Biochemist: What surface does this nanobody cover on its target, a DUF6624 domain-containing protein from Streptomycetaceae?

The target sequence is: MADHVDEGLRTELLARMDRDQQAREALGPAATDEEWARVNAVDADNTPWIMTVIAARGWPGRSLVGDDGATAAWLLVQHAPLEAQLTALPLLASAVAVGDAAFRDFAWLLDRIRMRQQLPQVFGSQFTRDRPSDPWQVYPMEKPEAAVDALRAAIGVDRVDTTRGILNPGT

The starting nanobody is: DVQLVESGGGVVQPGGSLRLSCVASGYAISYFDMGWYRQAPGKEREKVAHIFTNGSTNYADSAKGRFTISRDESKNTVYLQMNSLRPEDTAAYYCRATFLPYDTFYWGQGTLVTVSS

In silico complex, binder last:
């Protein structure tokens, strides 16, 4: 298994994840248009690259790029435009079905897509707020929170309240 | 709140070893990707080592083979074992927690490592 890892691809994925996260870390609580422009520029560079990789190699799963590379691949798609996310979703789903990608990554991407389509989410993974000073609120879910928590438990993810607490410190 | 407190820094001779600790409070470290970063005087902060929630690890080229990141969930602590220390490893070392699905970052205050004769 390890002797089939594409180390060059893994290294590039991790470097692009680092650039993604550095730009996002630079955002303040009331992020400026300039700060968001930097994030958008990083995403605009990463998106065509990851989609070229997916077109050539399929979903970059654990077997191709290791656990950390696979997380990086998911993150780049999570931050991509809706059309790219829609293209990638069935490939990620297939990778999950054979154990080559994490259920959590699929759940987060599905919920992101549903939120962008103005549909209720399934796993309670997406949170929104109107103003930077407002607490993060879970985006509307298809099922009551208790049922969503049962779905989250089935894929190894903690309750919605845990996420809410981490995102809203001091509350 | 998530709070991170580093310790274990100090003065050591070249070739020596140190173990840094980062004790987390507020939430279990299993929720976060954890990392060690360092900043030498006049330089930008750089990644040294990273451990993902799934346990996989990644190292900067300068740290590979000499440094090991690990965690102990029962003590809510992340470690950086630093062996074969060199003068160029002299820096302030910082612990970082990342709540990756949400791009949320928490930093410790840092601990100073000085490698000199």
């Amino acid at each position: 298994m390890a002797d089939h890892v594409d180390e060059g691809l893994r290294t590039e994925l991790l470097a692009r994840m680092d650039r993604d996260q550095q730009a996002r870390e630079a955002l303040g609580p009331a992020a400026t248009d300039e700060e968001w422009a930097r994030v958008n520029a990083v995403d605009a560079d990463n998106t065509p690259w990851i989609m070229t990789v997916i077109a050539a190699r399929g979903w970059p799963g654990r077997s191709l790029v290791g656990d950390d590379g696979a997380t990086a691949a998911w993150l780049l798609v999570q931050h991509a435009p809706l059309e790219a996310q829609l293209t990638a979703l069935p490939l990620l789903a297939s990778a999950v079905a054979v154990g080559d990608a994490a259920f959590r990554d699929f759940a987060w991407l599905l919920d992101r897509i549903r939120m962008r389509q103005q549909l209720p989410q399934v796993f309670g993974s997406q949170f929104t707020r109107d103003r930077p000073s407002d607490p993060w609120q879970v985006y509307p879910m298809e099922k009551p929170e208790a049922a969503v928590d049962a779905l989250r438990a089935a894929i190894g993810v903690d309750r919605v309240d845990t996420t809410r607490g981490i995102l809203n410190p001091g509350t | 709140d998530v709070q991170l407190v580093e310790s274990g820094g100090g003065v050591v001779q070249p070739g020596g070893s140190l173990r840094l600790s980062c004790v987390a409070s507020g939430y279990a470290i299993s929720y976060f990707d954890m990392g060690w970063y360092r900043q030498a005087p006049g330089k930008e902060r750089e990644k040294v080592a990273h451990i993902f929630t799934n346990g996989s690890t990644n190292y900067a080229d300068s740290a590979k083979g000499r440094f090991t990141i690990s965690r102990d969930e029962s003590k809510n602590t992340v470690y950086l074992q630093m062996n074969s220390l060199r003068p160029e490893d002299t820096a302030a070392y910082y612990c970082r927690a990342t709540f990756l699905p949400y791009d949320t970052f928490y930093w410790g205050q840092g601990t100073l490592v000085t490698v000199s004769s």

Structural biologist: A mostly helical surface, where hydrophobic side chains such as M17, W74, W108 and I166 lie alongside charged ones such as R24, E25 and D68. All three binder CDRs reach it, as does some framework. Numbering is sequential along each chain, without an antibody scheme. The structures and the effects on binding are all computed, not measured. Each mutant is compared with the parent, the best design so far.

Biochemist: What's the likely effect of P101W?

Structural biologist: Likely a loss in binding. In CDR3, proline rests against target W108. Tryptophan keeps that contact and adds target W74 and R104, so the added contact doesn't explain the loss. Its bulk may be awkward to accommodate here.

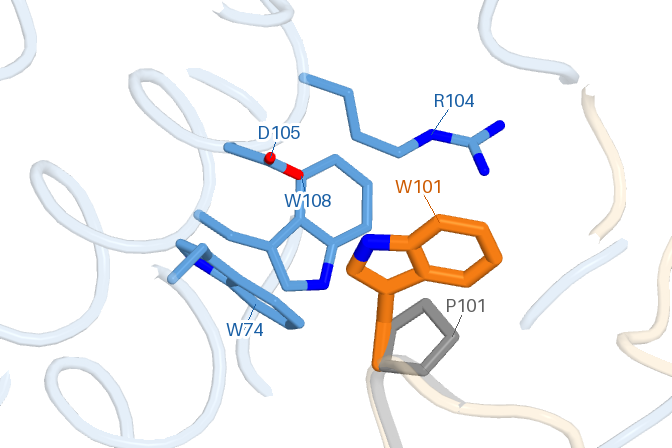
P101W beside target W74, R104 and W108, with the old side chain gray, the new one orange and target residues blue. Dashes in these pictures mark polar contacts in a single prediction; only those that persist from model to model count as bonds in the text.

Biochemist: How does F32L alter the interaction?

Structural biologist: It is predicted to diminish it. The CDR1 phenylalanine lies against target I166, whereas leucine makes no consistent contact, and binder L100 also loses target M17. Leucine is hydrophobic too, but seems to lack the ring's reach.

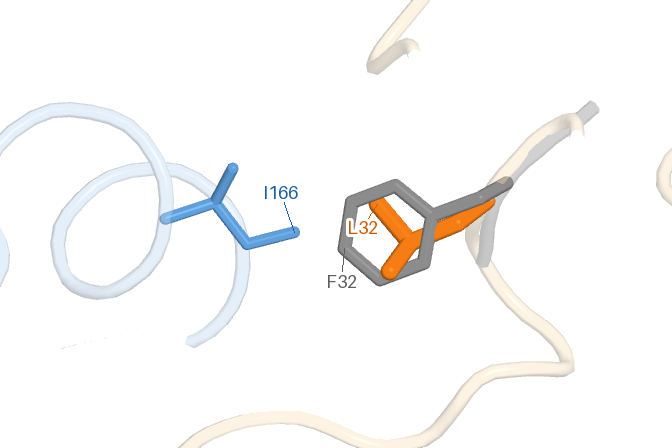
F32L with target I166.

Biochemist: What does N54D do to binding?

Structural biologist: Negative, by prediction. This CDR2 asparagine only grazes target D67 and T71. Aspartate is almost the same shape but brings a negative charge close to D67, so repulsion is the probable cause.

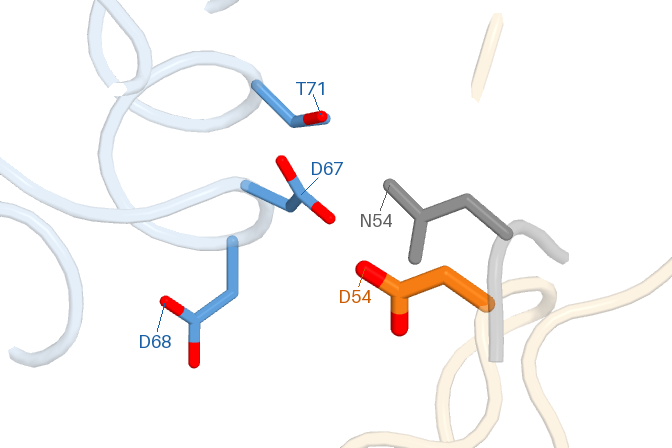
N54D near target D67, D68 and T71.

Biochemist: Does Y102W damage the interface?

Structural biologist: Yes, predicted binding suffers greatly. The CDR3 tyrosine nestles among target W108, S125, T163 and L167 and hydrogen-bonds to the S125 backbone. Tryptophan retains all of that and adds target Q126 and F127. The contacts don't account for the drop, though the larger ring may strain the fit.

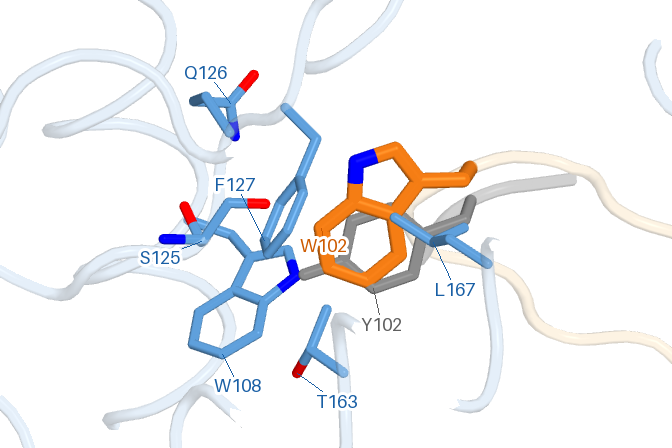
Y102W among target W108, S125, Q126, F127, T163 and L167.

Biochemist: Would you keep P101G or drop it?

Structural biologist: Keep it; predicted binding improves, and it becomes the parent. Glycine gives up proline's packing on target W108 and only brushes W74, but its neighbours gain hydrogen bonds: the binder's L100 backbone to target R104, and binder Y102 to W108. Binder D103 loses its hydrogen bonds to target Q21 and H79, but also escapes the like charge of target D20. Glycine may let the loop settle in a way that neither proline nor tryptophan allows.

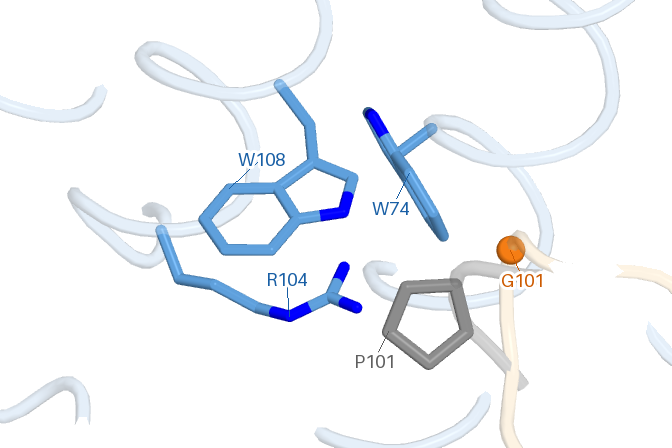
P101G near target W74, R104 and W108.

Biochemist: How would you characterise Y27T?

Structural biologist: Neutral: computed binding is about the same, so the parent stays. In CDR1, tyrosine lies on target G165 and I166 and hydrogen-bonds to their backbone, while threonine hardly reaches I166. Binder D1 also loses its contacts, and binder Y31 its hydrogen bond to target D158. Apparently these interactions contribute little overall.

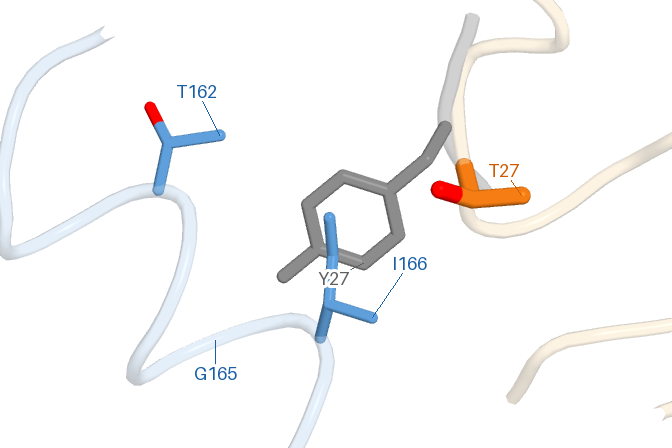
Y27T alongside target T162, G165 and I166.

Biochemist: What's the likely effect of T104L?

Structural biologist: Likely a gain in binding, so the mutation is carried forward. The CDR3 threonine only skims target L167, whereas leucine settles against target I166. Covering that hydrophobic side chain plausibly outweighs the backbone hydrogen bonds lost between binder D1 and target G170, and between binder Y106 and I166.

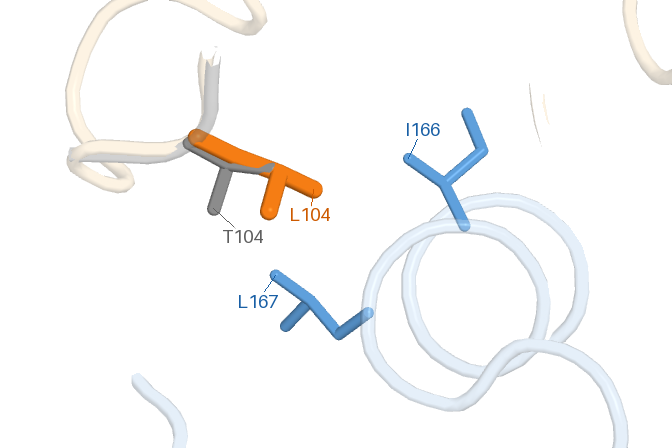
T104L beside target I166 and L167.

Biochemist: How does N58G change the interaction?

Structural biologist: It is predicted to enhance it greatly, and this mutant is the new parent. The CDR2 asparagine leans on target L14; glycine makes only glancing contact with target R10 and D68. However, binder H50 now packs against L14 and D68 and hydrogen-bonds to D68. I infer that removing the side chain lets CDR2 sit closer, so the benefit comes through another residue.

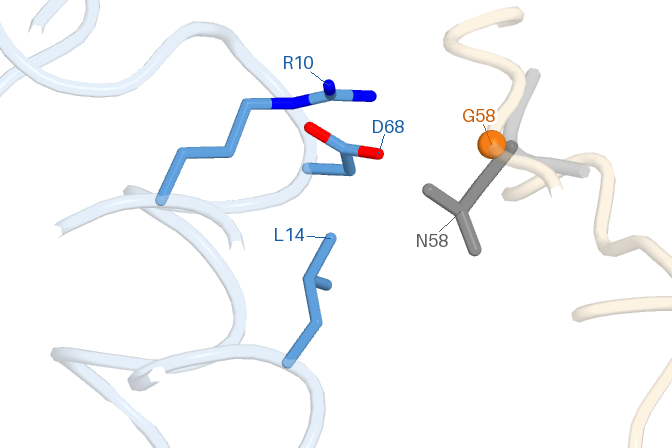
N58G near target R10, L14 and D68.

Biochemist: A verdict on the effect of D103E?

Structural biologist: Neutral, in the predictions, and it isn't carried forward. Aspartate and glutamate both rest against target R24 from this CDR3 position. The negative charge beside the arginine is preserved, and the extra methylene seems to make little difference.

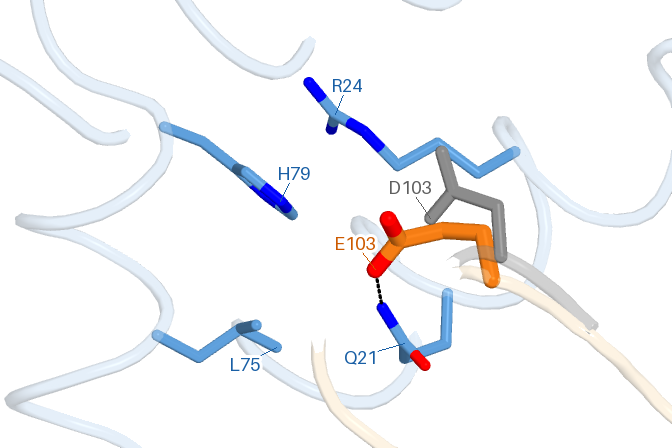
D103E with target Q21, R24, L75 and H79.

Biochemist: Can you tell me whether L100Y harms the interface?

Structural biologist: Yes, binding likely suffers. The CDR3 leucine sits in a hydrophobic patch formed by target M17, W74 and L75, with its backbone hydrogen-bonded to target R104. Tyrosine loses M17, L75 and that bond, instead contacting target T71, W74 and R104 and hydrogen-bonding to target D105. Binder D103 regains its bonds to target Q21 and H79, but is again near target D20. The ring probably suits the patch less well than a branched aliphatic chain.

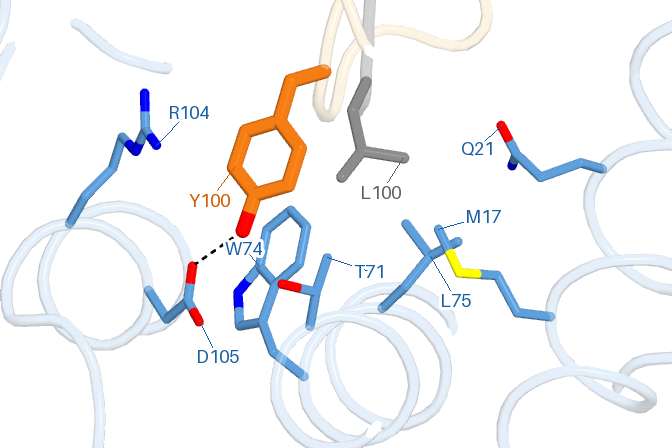
L100Y among target M17, T71, W74, L75, R104 and D105.

Biochemist: Keep or drop D103W?

Structural biologist: Drop it; binding is predicted to suffer. Tryptophan still lies against target R24, as aspartate does, and also reaches target L27 and W36. Since glutamate is tolerated, a negative charge near R24 may be worth more than the extra hydrophobic contact, although bulk could also be the problem.

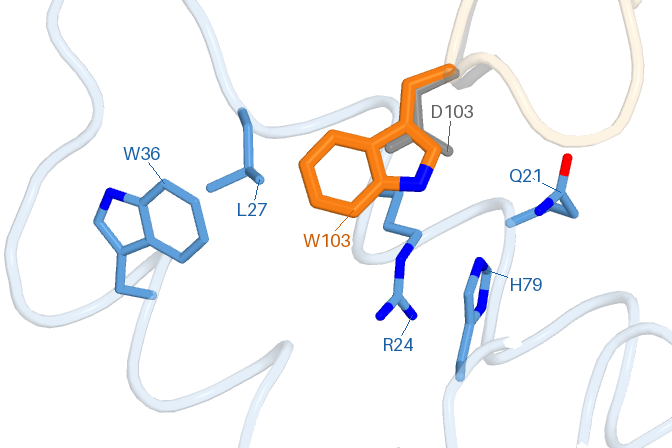
D103W with target R24, L27 and W36.

Biochemist: Characterise the effect of T98I.

Structural biologist: Neutral: modelled binding is essentially unaltered, and the parent stands. Threonine and isoleucine alike make only marginal contact with target Q21 from this spot in CDR3. Binder L104 picks up target L167, with no evident benefit.

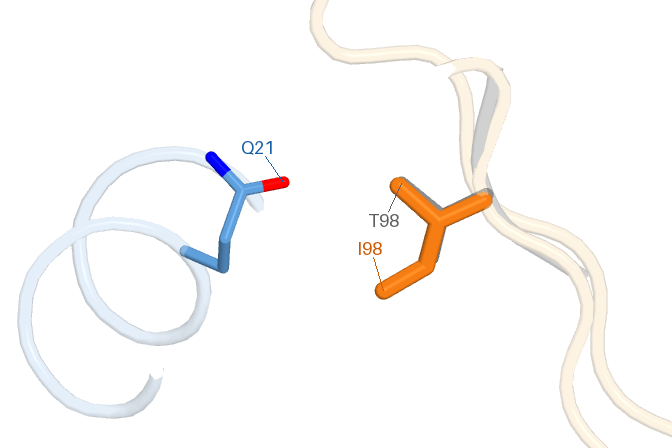
T98I near target Q21.

Biochemist: What is S56R likely to do?

Structural biologist: Likely a large loss in binding. The CDR2 serine fits against target D67 and D68 and hydrogen-bonds to the D68 backbone. Arginine forms a salt bridge with D67 but loses D68, while binder H50 and F52 both come off target L14. Binder K64 pairs with target E7, though close to the positive target R10. The long side chain seems to unseat CDR2, at a cost that salt bridges don't repay.

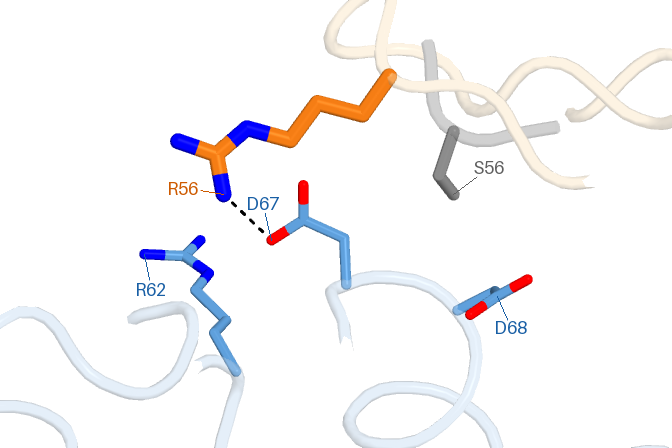
S56R beside target R62, D67 and D68.

Biochemist: How does L100F alter the interaction?

Structural biologist: The modelled interaction is diminished. Phenylalanine keeps leucine's contacts with target M17, W74 and L75 and the backbone bond to target R104, and adds target T71. Nothing there explains the loss, but with tyrosine also faring worse, the patch appears to prefer leucine's shape to an aromatic ring.

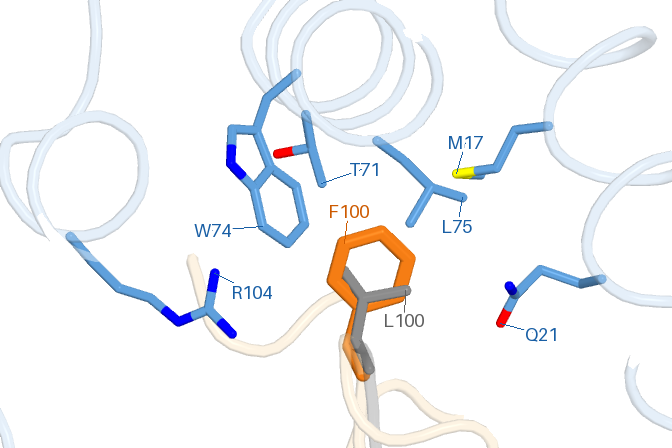
L100F among target M17, T71, W74, L75 and R104.

Biochemist: And Y27F?

Structural biologist: Neutral, as computed, so tyrosine stays. Without the hydroxyl, the hydrogen bonds to the backbone of target G165 and I166 go, and the ring no longer holds against I166. As with threonine, letting go here seems to cost little.

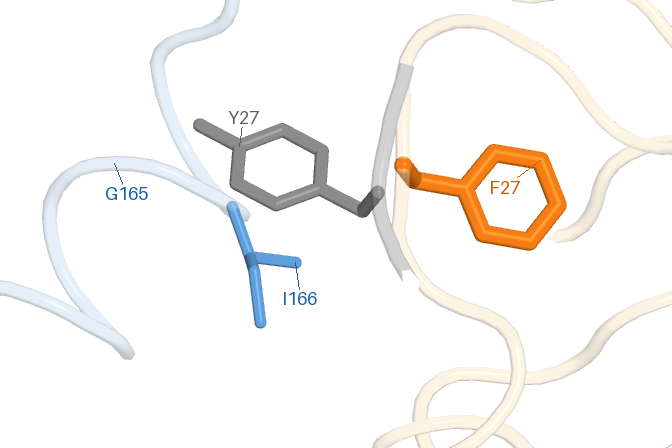
Y27F near target G165 and I166.

Biochemist: Does Y27R damage the interface?

Structural biologist: No, binding likely holds, though the parent isn't replaced. Arginine keeps tyrosine's hydrogen bond to the target G165 backbone, loses the one to I166, and lies against both residues. Binder Y31 loses its bond to target D158. Small polar, aromatic and charged side chains all fare similarly, suggesting a permissive position.

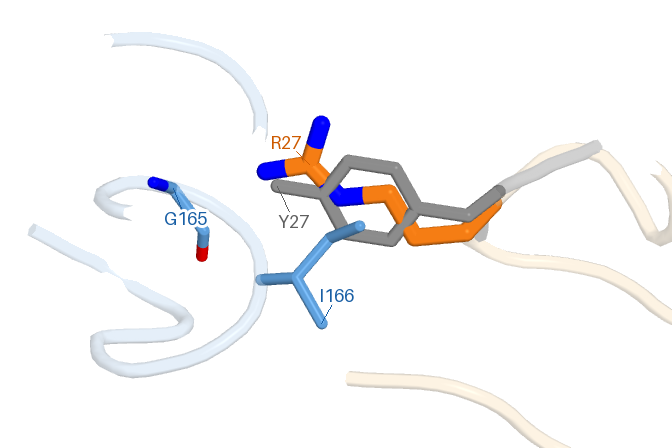
Y27R alongside target G165 and I166.

Biochemist: Would you keep F52Y?

Structural biologist: Drop it; expected binding falls. The CDR2 phenylalanine contacts target L14, M17, D68 and T71. Tyrosine loses L14 and gains no hydrogen bond. Its hydroxyl may shift the ring off that hydrophobic contact without finding a polar partner in return.

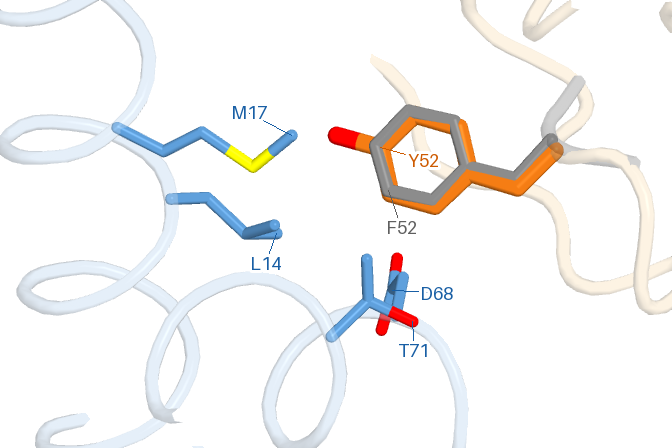
F52Y among target L14, M17, D68 and T71.

Biochemist: How would you describe the effect of F105S?

Structural biologist: Unfavourable: predicted binding suffers. The CDR3 phenylalanine lies across target Q21 and E25, while serine scarcely reaches E25. Even polar residues offer carbon chains for a ring to pack against, and serine is presumably too short to use them.

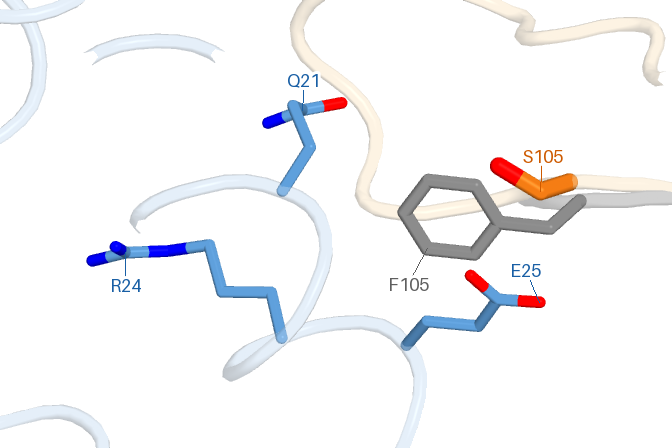
F105S near target Q21, R24 and E25.

Biochemist: Which design comes out best overall?

Structural biologist: The one carrying P101G, T104L and N58G. Its modelled interface is confident, and its predicted binding is far better than that of the starting nanobody.

Its sequence is: DVQLVESGGGVVQPGGSLRLSCVASGYAISYFDMGWYRQAPGKEREKVAHIFTNGSTGYADSAKGRFTISRDESKNTVYLQMNSLRPEDTAAYYCRATFLGYDLFYWGQGTLVTVSS

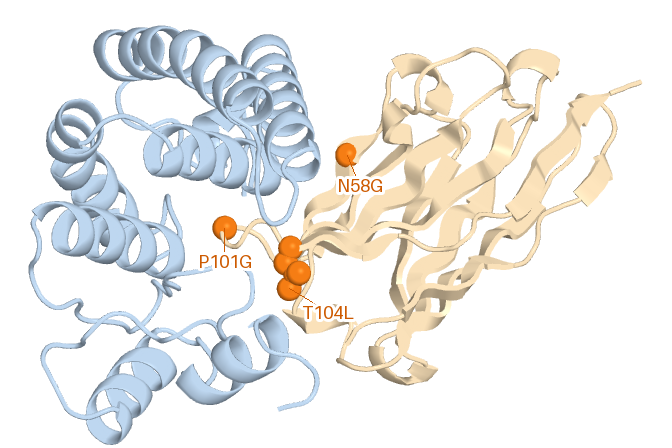
The final complex, with the target pale blue, the binder pale orange and the side chains that differ from the start as orange spheres.

Biochemist: So what does this target want from a binder?

Structural biologist: The predictions favour closely fitted hydrophobic side chains. In CDR3, that means leucine at 100 for target M17, W74 and L75, tyrosine at 102 for target W108, S125, T163 and L167, leucine at 104 for target I166, and phenylalanine at 105 across target Q21 and E25. Binder F32 also covers I166, and binder F52 covers target L14 and M17. Binder F99 on the I166 patch and the salt bridges from binder K47 and R96 to target D18 and E25 persist, but no mutant tests them.

They also favour glycine at binder positions 58 and 101, apparently to let neighbouring residues engage, along with a small serine at 56 and an acidic residue at 103 near target R24. Positions 27 and 98 tolerate the changes tried.

What they advise against is a negative charge at binder position 54 beside target D67, arginine at 56, a hydroxyl on the ring at 52, smaller replacements for the rings at 32 and 105, and bulkier aromatic side chains from 100 to 103, even when those touch more of the target.